An arginine on a helix of the target, a hemerythrin family protein from a Myxococcales bacterium, met the starting nanobody's CDR1, CDR3 and framework at once.

Target: MAFVNWEPQTYTVGSVQMDDQHEKLFEIINRYAAAMDRKASRAELANIFDEVVSFAAYHFKDEEAMMARNNYPDLPRHKLIHEALVKQVTELKQELSSGEAGAESKIKFFLKSWLTAHIKGIDTKYSRYLH

Starting binder: QVQLVETGGGLVQAGGSLRLSCATSGFRHHHDTDGWYRQAPGKERELVASIGRHDLYWYADSVKGRFTISRDNAKNTISLEMNSLKPDDTAVYYCNIVDNFFQEIENWGQGTQVTVSS

This is the structural model for those sequences.
Amino acid sequence: MAFVNWEPQTYTVGSVQMDDQHEKLFEIINRYAAAMDRKASRAELANIFDEVVSFAAYHFKDEEAMMARNNYPDLPRHKLIHEALVKQVTELKQELSSGEAGAESKIKFFLKSWLTAHIKGIDTKYSRYLH
Amino acid sequence: QVQLVETGGGLVQAGGSLRLSCATSGFRHHHDTDGWYRQAPGKERELVASIGRHDLYWYADSVKGRFTISRDNAKNTISLEMNSLKPDDTAVYYCNIVDNFFQEIENWGQGTQVTVSS
């Protein structure tokens, strides 16, 4: 049983490309959670977290371009939500790097909570503007 | 249960100023990203200003430099200070909130009418 379960009916935003990228984010987050269950080093957890951050940045750029092509009127607000996440993960990375107690678990639950809520609550708003 | 109430609209002459306020009731979450929208007759509702976490903000080009969005989290209010108003700013203005769980308020308020005469 994975830490986050991809369920197409729950998480689809109506774009095969975006749905595939969201599912890949779930996969990377599940690798982080599995590494924690294996009691992997902080260095290994940091490397997986960096992979989440890098893929999320790629995903946001691609997603925002798609919203722009489809003239999604709330794109500027959606960008602010993405920018706020980037600032948050930068802070969490600093906590992890500094050895702050509990940072590993805080990251795990933050990523699950943020990603699932963002997809269901915000990303789905652009669905009716696609094609 | 959550309600949005916009106030502060009215009739002003071109070049005038107004301050709009959006009060929330029944809202028990923290704000993530809030917006002010406007809708002129026969047009779609459009975003004019937004304020997010970490002091992030955005303005539409048509209002940049003239409008200022602000938020008082202690009072659960969002404000829009509008200066140098133009007839093209005539619209009903609405606020909307996205909370820290990324749930948008589904119910729009009644809005507040801004009418700018030449």
């Amino acid at each position: 049983m994975a830490f986050v379960n991809w369920e197409p009916q729950t998480y689809t935003v109506g774009s095969v490309q975006m749905d595939d990228q969201h599912e890949k984010l779930f996969e990377i987050i599940n690798r982080y959670a599995a590494a924690m269950d294996r009691k992997a080093s902080r260095a290994e957890l940091a490397n997986i977290f960096d992979e989440v951050v890098s893929f999320a940045a790629y995903h946001f750029k691609d997603e925002e371009a798609m919203m722009a092509r489809n003239n999604y009127p709330d794109l500027p607000r959606h960008k602010l939500i993405h920018e706020a996440l980037v600032k948050q993960v930068t802070e969490l990375k600093q906590e992890l790097s500094s050895g702050e107690a509990g940072a590993e678990s805080k990251i795990k639950f933050f990523l699950k909570s943020w990603l699932t809520a963002h997809i269901k609550g915000i990303d789905t708003k652009y669905s009716r503007y696609l094609h | 249960q959550v309600q949005l109430v916009e106030t502060g609209g009215g009739l002003v002459q071109a070049g005038g100023s107004l301050r709009l306020s959006c009060a929330t009731s029944g809202f028990r979450h923290h704000h993530d990203t809030d917006g002010w929208y406007r809708q002129a007759p026969g047009k779609e509702r459009e975003l004019v200003a937004s304020i997010g976490r970490h002091d992030l903000y955005w303005y539409a080009d048509s209002v940049k430099g003239r409008f200022t969005i602000s938020r008082d989290n202690a009072k659960n209010t969002i404000s829009l200070e509008m200066n140098s108003l133009k007839p093209d700013d005539t619209a009903v203005y609405y606020c909307n909130i996205v909370d820290n769980f990324f749930q948008e308020i589904e119910n729009w308020g009644q809005g507040t009418q801004v009418t700018v005469s030449s």

All structures and binding outcomes here were computed, not measured. Numbering runs sequentially along each chain, not by an antibody scheme.

That arginine, target R77, formed hydrogen bonds with binder T33, Y37 and N96 and a salt bridge with binder E104. Every mutation below was in the binder.

## Trial 1

The first mutations were H30→K, T33→V, H54→R and E106→D. T33 had touched target R77, L80 and I81, and H54 target A84 and K87. The set hurt predicted binding. In a shifted pose, K30 and D106 paired with target E91 and K125, but R54 lost steady contact, perhaps offsetting those salt bridges.

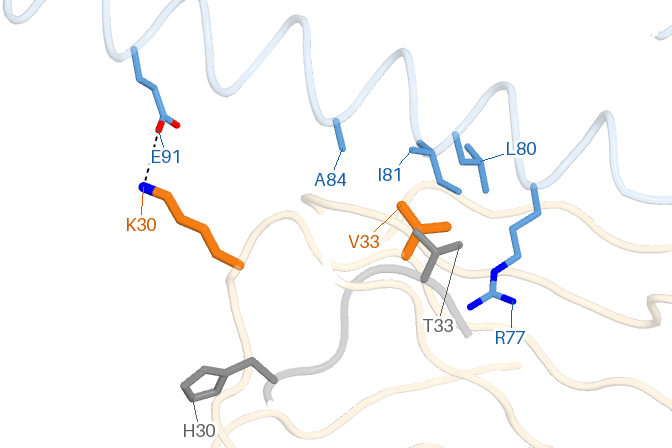
T33→V and H30→K near target R77, L80 and E91, with old side chains gray, new ones orange and target residues blue. These views use one predicted model apiece and draw its polar contacts as dashes; the text follows the consensus of the predictions, so the two can differ.

## Trial 2

D34→P and S50→L changed residues grazing target R77, while L56→I and W58→Y changed contacts around target E83 and P76. With these in place, the binder was predicted to bind far worse. No reliable pose emerged; proline may have distorted CDR1.

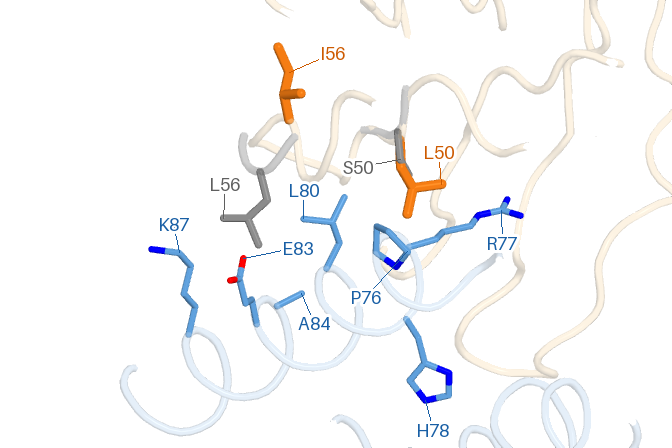
L56→I and S50→L, overlaid on the earlier pose, near target R77, L80 and E83.

## Trial 3

H54→Q, L56→K and Y57→F accompanied F102→W, whose original ring lay against target I81, W114, A117, H118 and I122. The variant was expected to bind less tightly than the running best. The pose moved and K56 paired with target E83, but W102 only skimmed the surface, possibly too bulky for the old site.

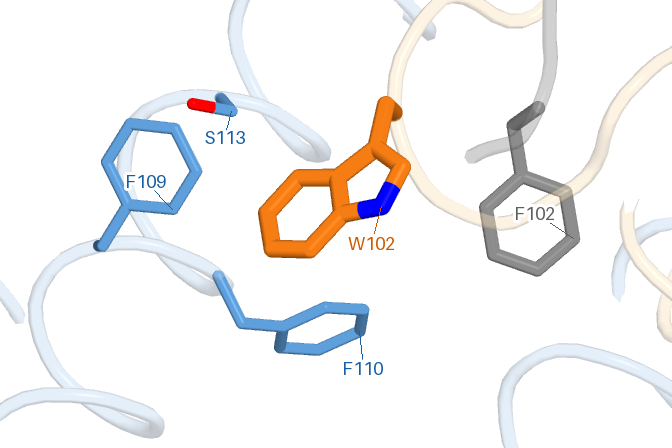
F102→W near target F109, F110 and S113, with the old binder overlaid on the new pose.

## Trial 4

G52→L, R53→D, F102→G and E104→L came next. R53 had hydrogen-bonded to target Q88, and E104 had paired with target R77 and K125. The prediction was a large impairment. The binder could not be placed reliably, plausibly because leucine cannot replace E104's salt bridges.

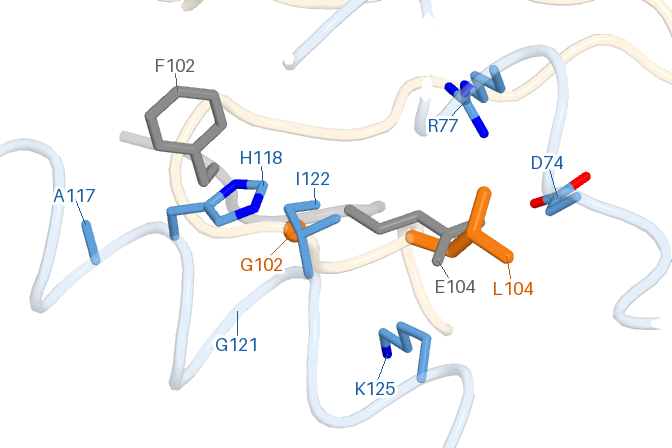
F102→G and E104→L, overlaid on the earlier pose, near target R77, I122 and K125.

## Trial 5

R53→L, I97→L, V98→T and F102→I were combined. I97 had grazed target R77, while V98 and F102 touched target I122. The modelled grip was looser than before. T98 kept its contact, but I102 only brushed target A117 and L53 lacked the hydrogen bond to target Q88. Either loss could have mattered.

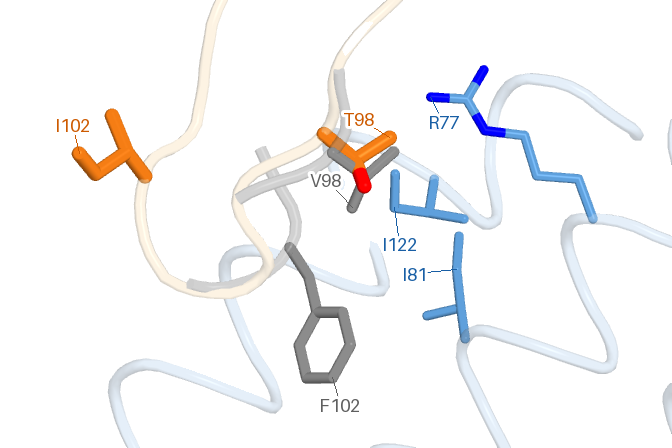
F102→I and V98→T near target I81 and I122, with the old binder overlaid on the new pose.

## Trial 6

I51→L and F101→P altered light contacts with target L80 and A117, and V98→A shortened the side chain against target I122. These greatly hurt predicted binding. No dependable pose remained; lost packing or a constrained CDR3 might explain why.

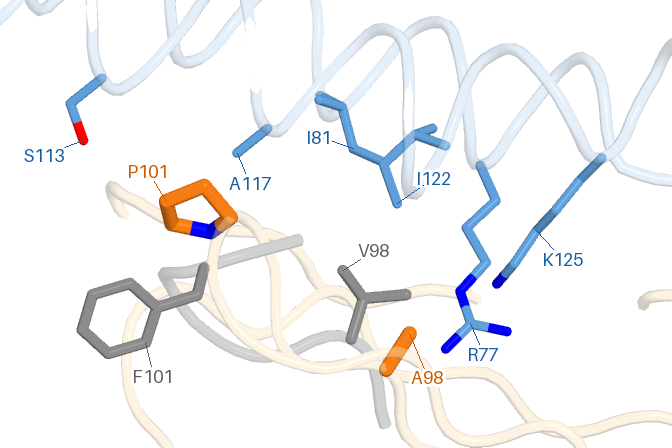
V98→A and F101→P near target I81, A117 and I122.

## Trial 7

T33→V, W58→Y and F102→G changed residues touching target R77, P76 and W114 respectively, and E106→D changed one without a steady partner. The binder was predicted to bind worse. V33 and Y58 preserved their contacts, whereas G102 gave up most of the ring's packing, a likely cost in this pose.

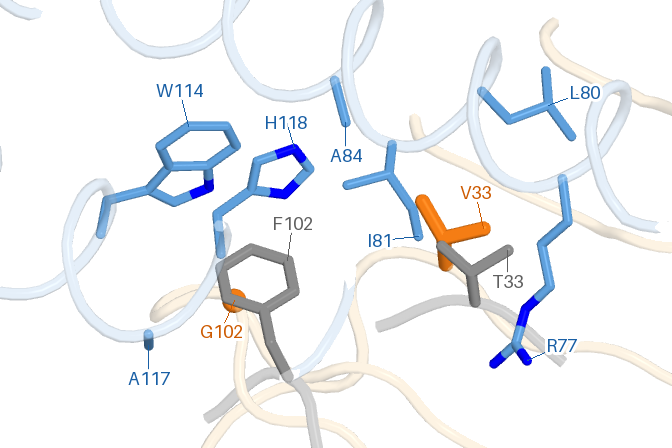
T33→V and F102→G near target R77, I81 and W114.

## Trial 8

D32→N, Y57→R and F101→N replaced residues skimming target I81, L80 and A117, while E104→G replaced the partner of target R77 and K125. The variant was expected to bind far less tightly than the running best. It had no credible pose, again suggesting a need for the acid at 104.

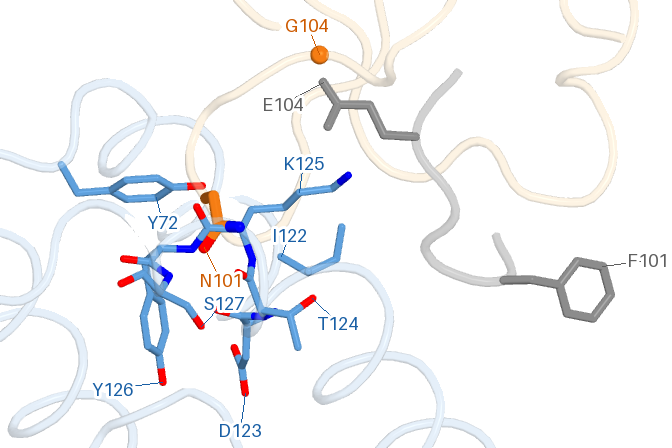
F101→N and E104→G, overlaid on the earlier pose, near target I122 and K125.

## Trial 9

G35→S, L56→R, Y57→V and N96→E followed. L56 had rested on target E83, A84 and K87, and N96 had hydrogen-bonded to target R77. A large impairment was predicted. R56 and E96 formed salt bridges with target E83 and R77, but the pose shifted and binder T33 lost R77. The charge pairs may have come at the expense of fit.

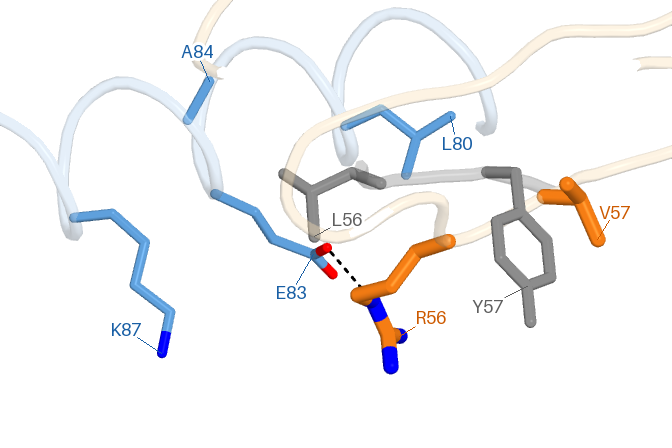
L56→R and Y57→V near target L80, E83 and K87.

## Trial 10

D34→L, Y57→L, I97→P and F101→M changed residues lightly touching target R77, L80 or A117. The computed grip was much looser than before. No trustworthy pose explained it, though proline could have disrupted the strand entering CDR3.

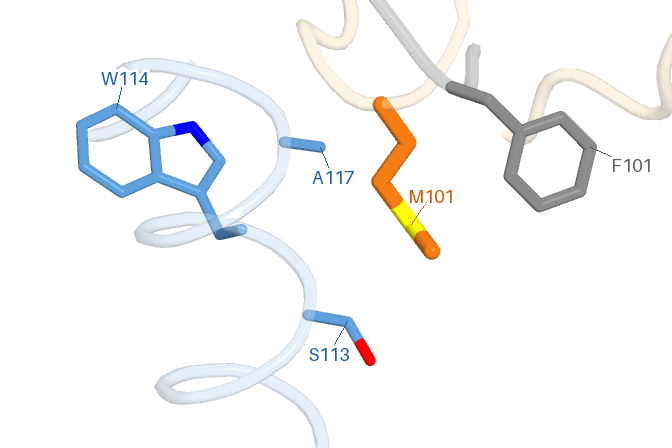
F101→M near target S113, W114 and A117.

## Trial 11

H31→F, T33→V, G52→L and W58→Y were made, still on the starting design. H31 had lacked a steady partner, and G52 had grazed target L80. The set helped predicted binding and became the running best.

In a shifted pose, F31 lay against target K87, Q88 and E91, and L52 against target E83, A84 and K87. Binder E44 gained a salt bridge with target R128. Long polar side chains have carbon-rich stems, and covering these with nonpolar groups plausibly helped, although no mutation was tested alone.

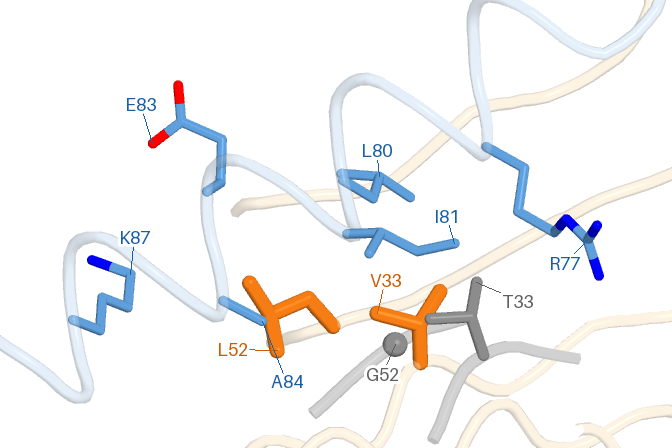
T33→V and G52→L near target L80, I81, E83 and K87.

## Trial 12

R53→D, F102→G and E106→D were added. In the new running best, R53 sat against like-charged target K87, F102 merely brushed target S113, and E106 paired with target R77 and K125. The binder was predicted to bind better, and all three were carried forward.

D53 formed a salt bridge with target K87, D106 lost steady contact, and binder Q103 settled against target A117. Turning repulsion into attraction probably helped, and the ring at 102 now had little packing to lose.

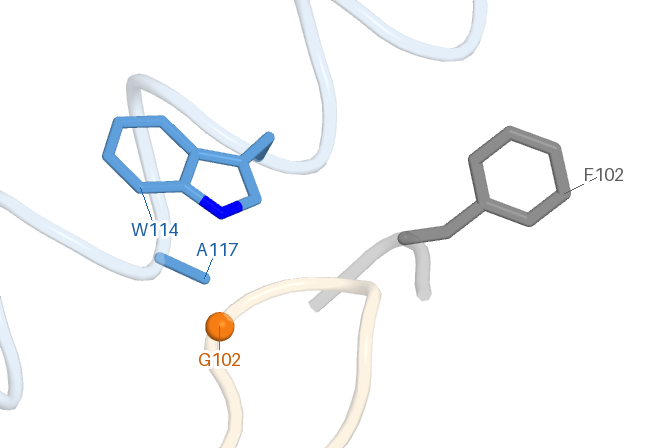
F102→G near target W114 and A117, with the old binder overlaid on the new pose.

## Trial 13

Q103→P replaced the residue resting on target A117. Taken alone, it was expected to make binding far weaker than in the running best. No reliable pose was found. Proline restricts the backbone and removes its amide hydrogen, which probably disturbed CDR3.

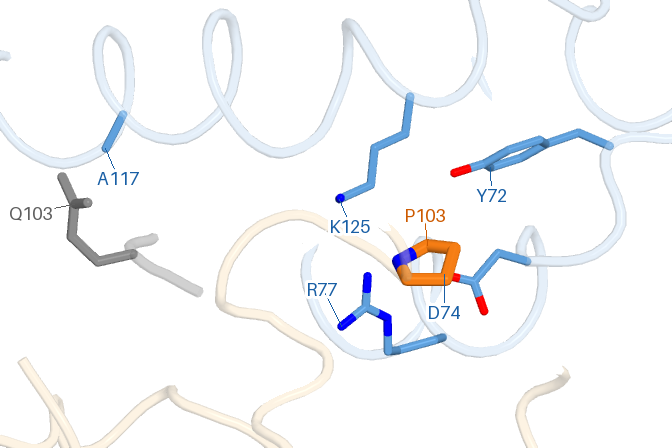
Q103→P, overlaid on the earlier pose, near target R77, A117 and K125.

## Trial 14

L52→I, D53→S and L56→V altered the CDR2 contacts with target L80, E83, A84 and K87. The prediction was a severe impairment. The binder had no convincing placement, perhaps because serine lacked the charge or the β-branched side chains fitted the helix poorly.

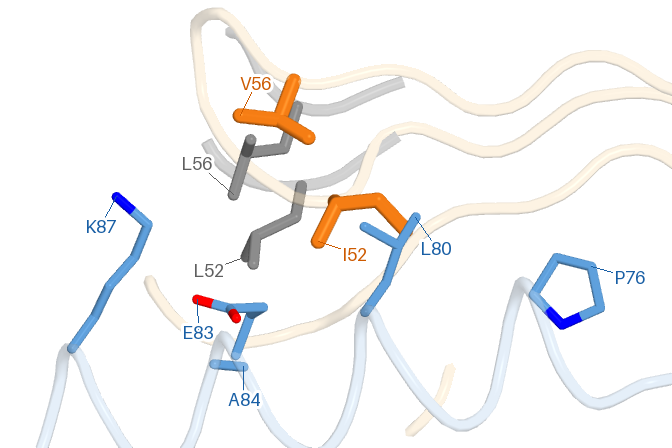
L52→I and L56→V, overlaid on the earlier pose, near target L80, E83 and K87.

## Trial 15

V98→W enlarged a residue nestled against target I81 and I122. The modelled grip was far looser than before. No dependable pose survived, suggesting too little room for an indole ring.

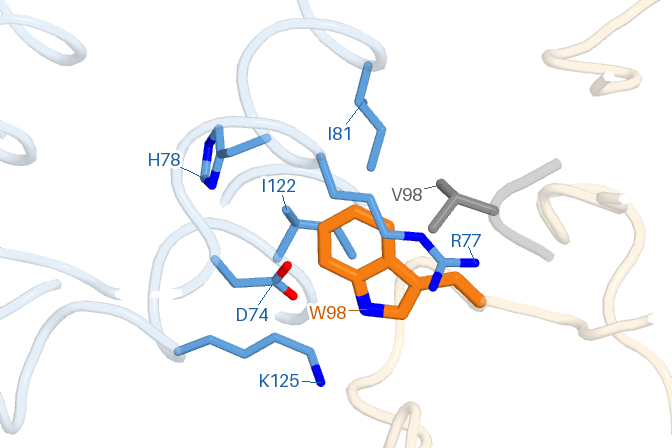
V98→W near target R77, I81 and I122.

## Trial 16

F31→T, V98→S and Q103→I changed contacts around target Q88, I81 and A117 respectively. Together they greatly hurt predicted binding. T31 retained only target K87, and S98 lost target I81 and I122. The lost packing apparently outweighed I103's contacts with target A117 and I122 and a new salt bridge from binder D55 to target K87.

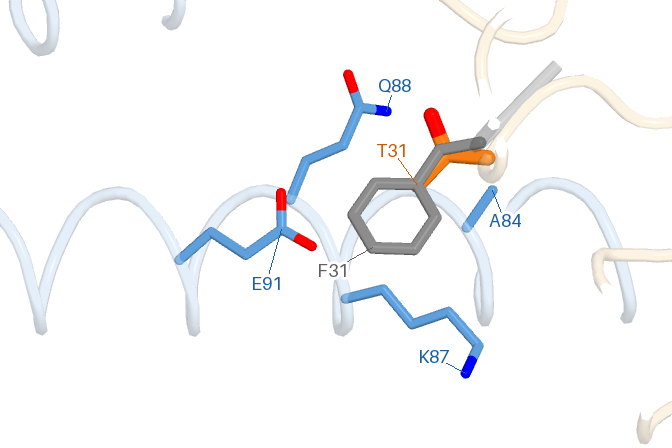
F31→T near target K87, Q88 and E91.

## Trial 17

L56→K replaced a leucine lying against target E83. With lysine in place, the binder was predicted to bind better, and the mutation was kept. K56 only grazed target L80 and E83, while binder E104 gained contact with target I122. A positive charge near the acid may have helped, but the contacts did not clearly explain the gain.

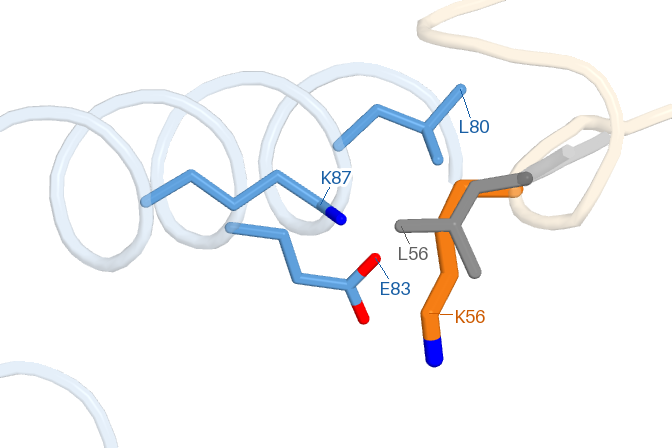
L56→K near target L80, E83 and K87.

## What the target wants

The overall best, predicted to bind far better than the start, carried H31→F, T33→V, G52→L, R53→D, L56→K, W58→Y, F102→G and E106→D.

Final binder: QVQLVETGGGLVQAGGSLRLSCATSGFRHHFDVDGWYRQAPGKERELVASILDHDKYYYADSVKGRFTISRDNAKNTISLEMNSLKPDDTAVYYCNIVDNFGQEIDNWGQGTQVTVSS

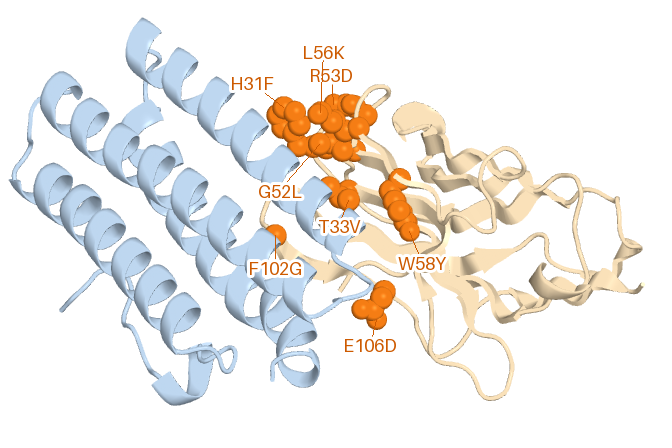
The final complex, with the target pale blue, the binder pale orange and side chains that differ from the start as orange spheres.

The predictions favored polar partners around target R77: hydrogen bonds from binder Y37 and N96, and an acid at 104 that also reached target K125. Elsewhere they favored complementary charges, with binder D53 facing target K87, binder E44 facing target R128, and binder K56 near target E83.

The favored packing used large nonpolar residues, binder F31 and L52, along the target helix from E83 to E91. Compact valines at binder 33 and 98 covered target L80, I81 and I122, and binder Y58 covered target P76.

The predictions argued most directly against tryptophan at binder 98 and proline at 103. Combined mutations also cautioned against other loop prolines, a smaller or polar residue at 98, losing the acid at 104, and trading packing for extra salt bridges.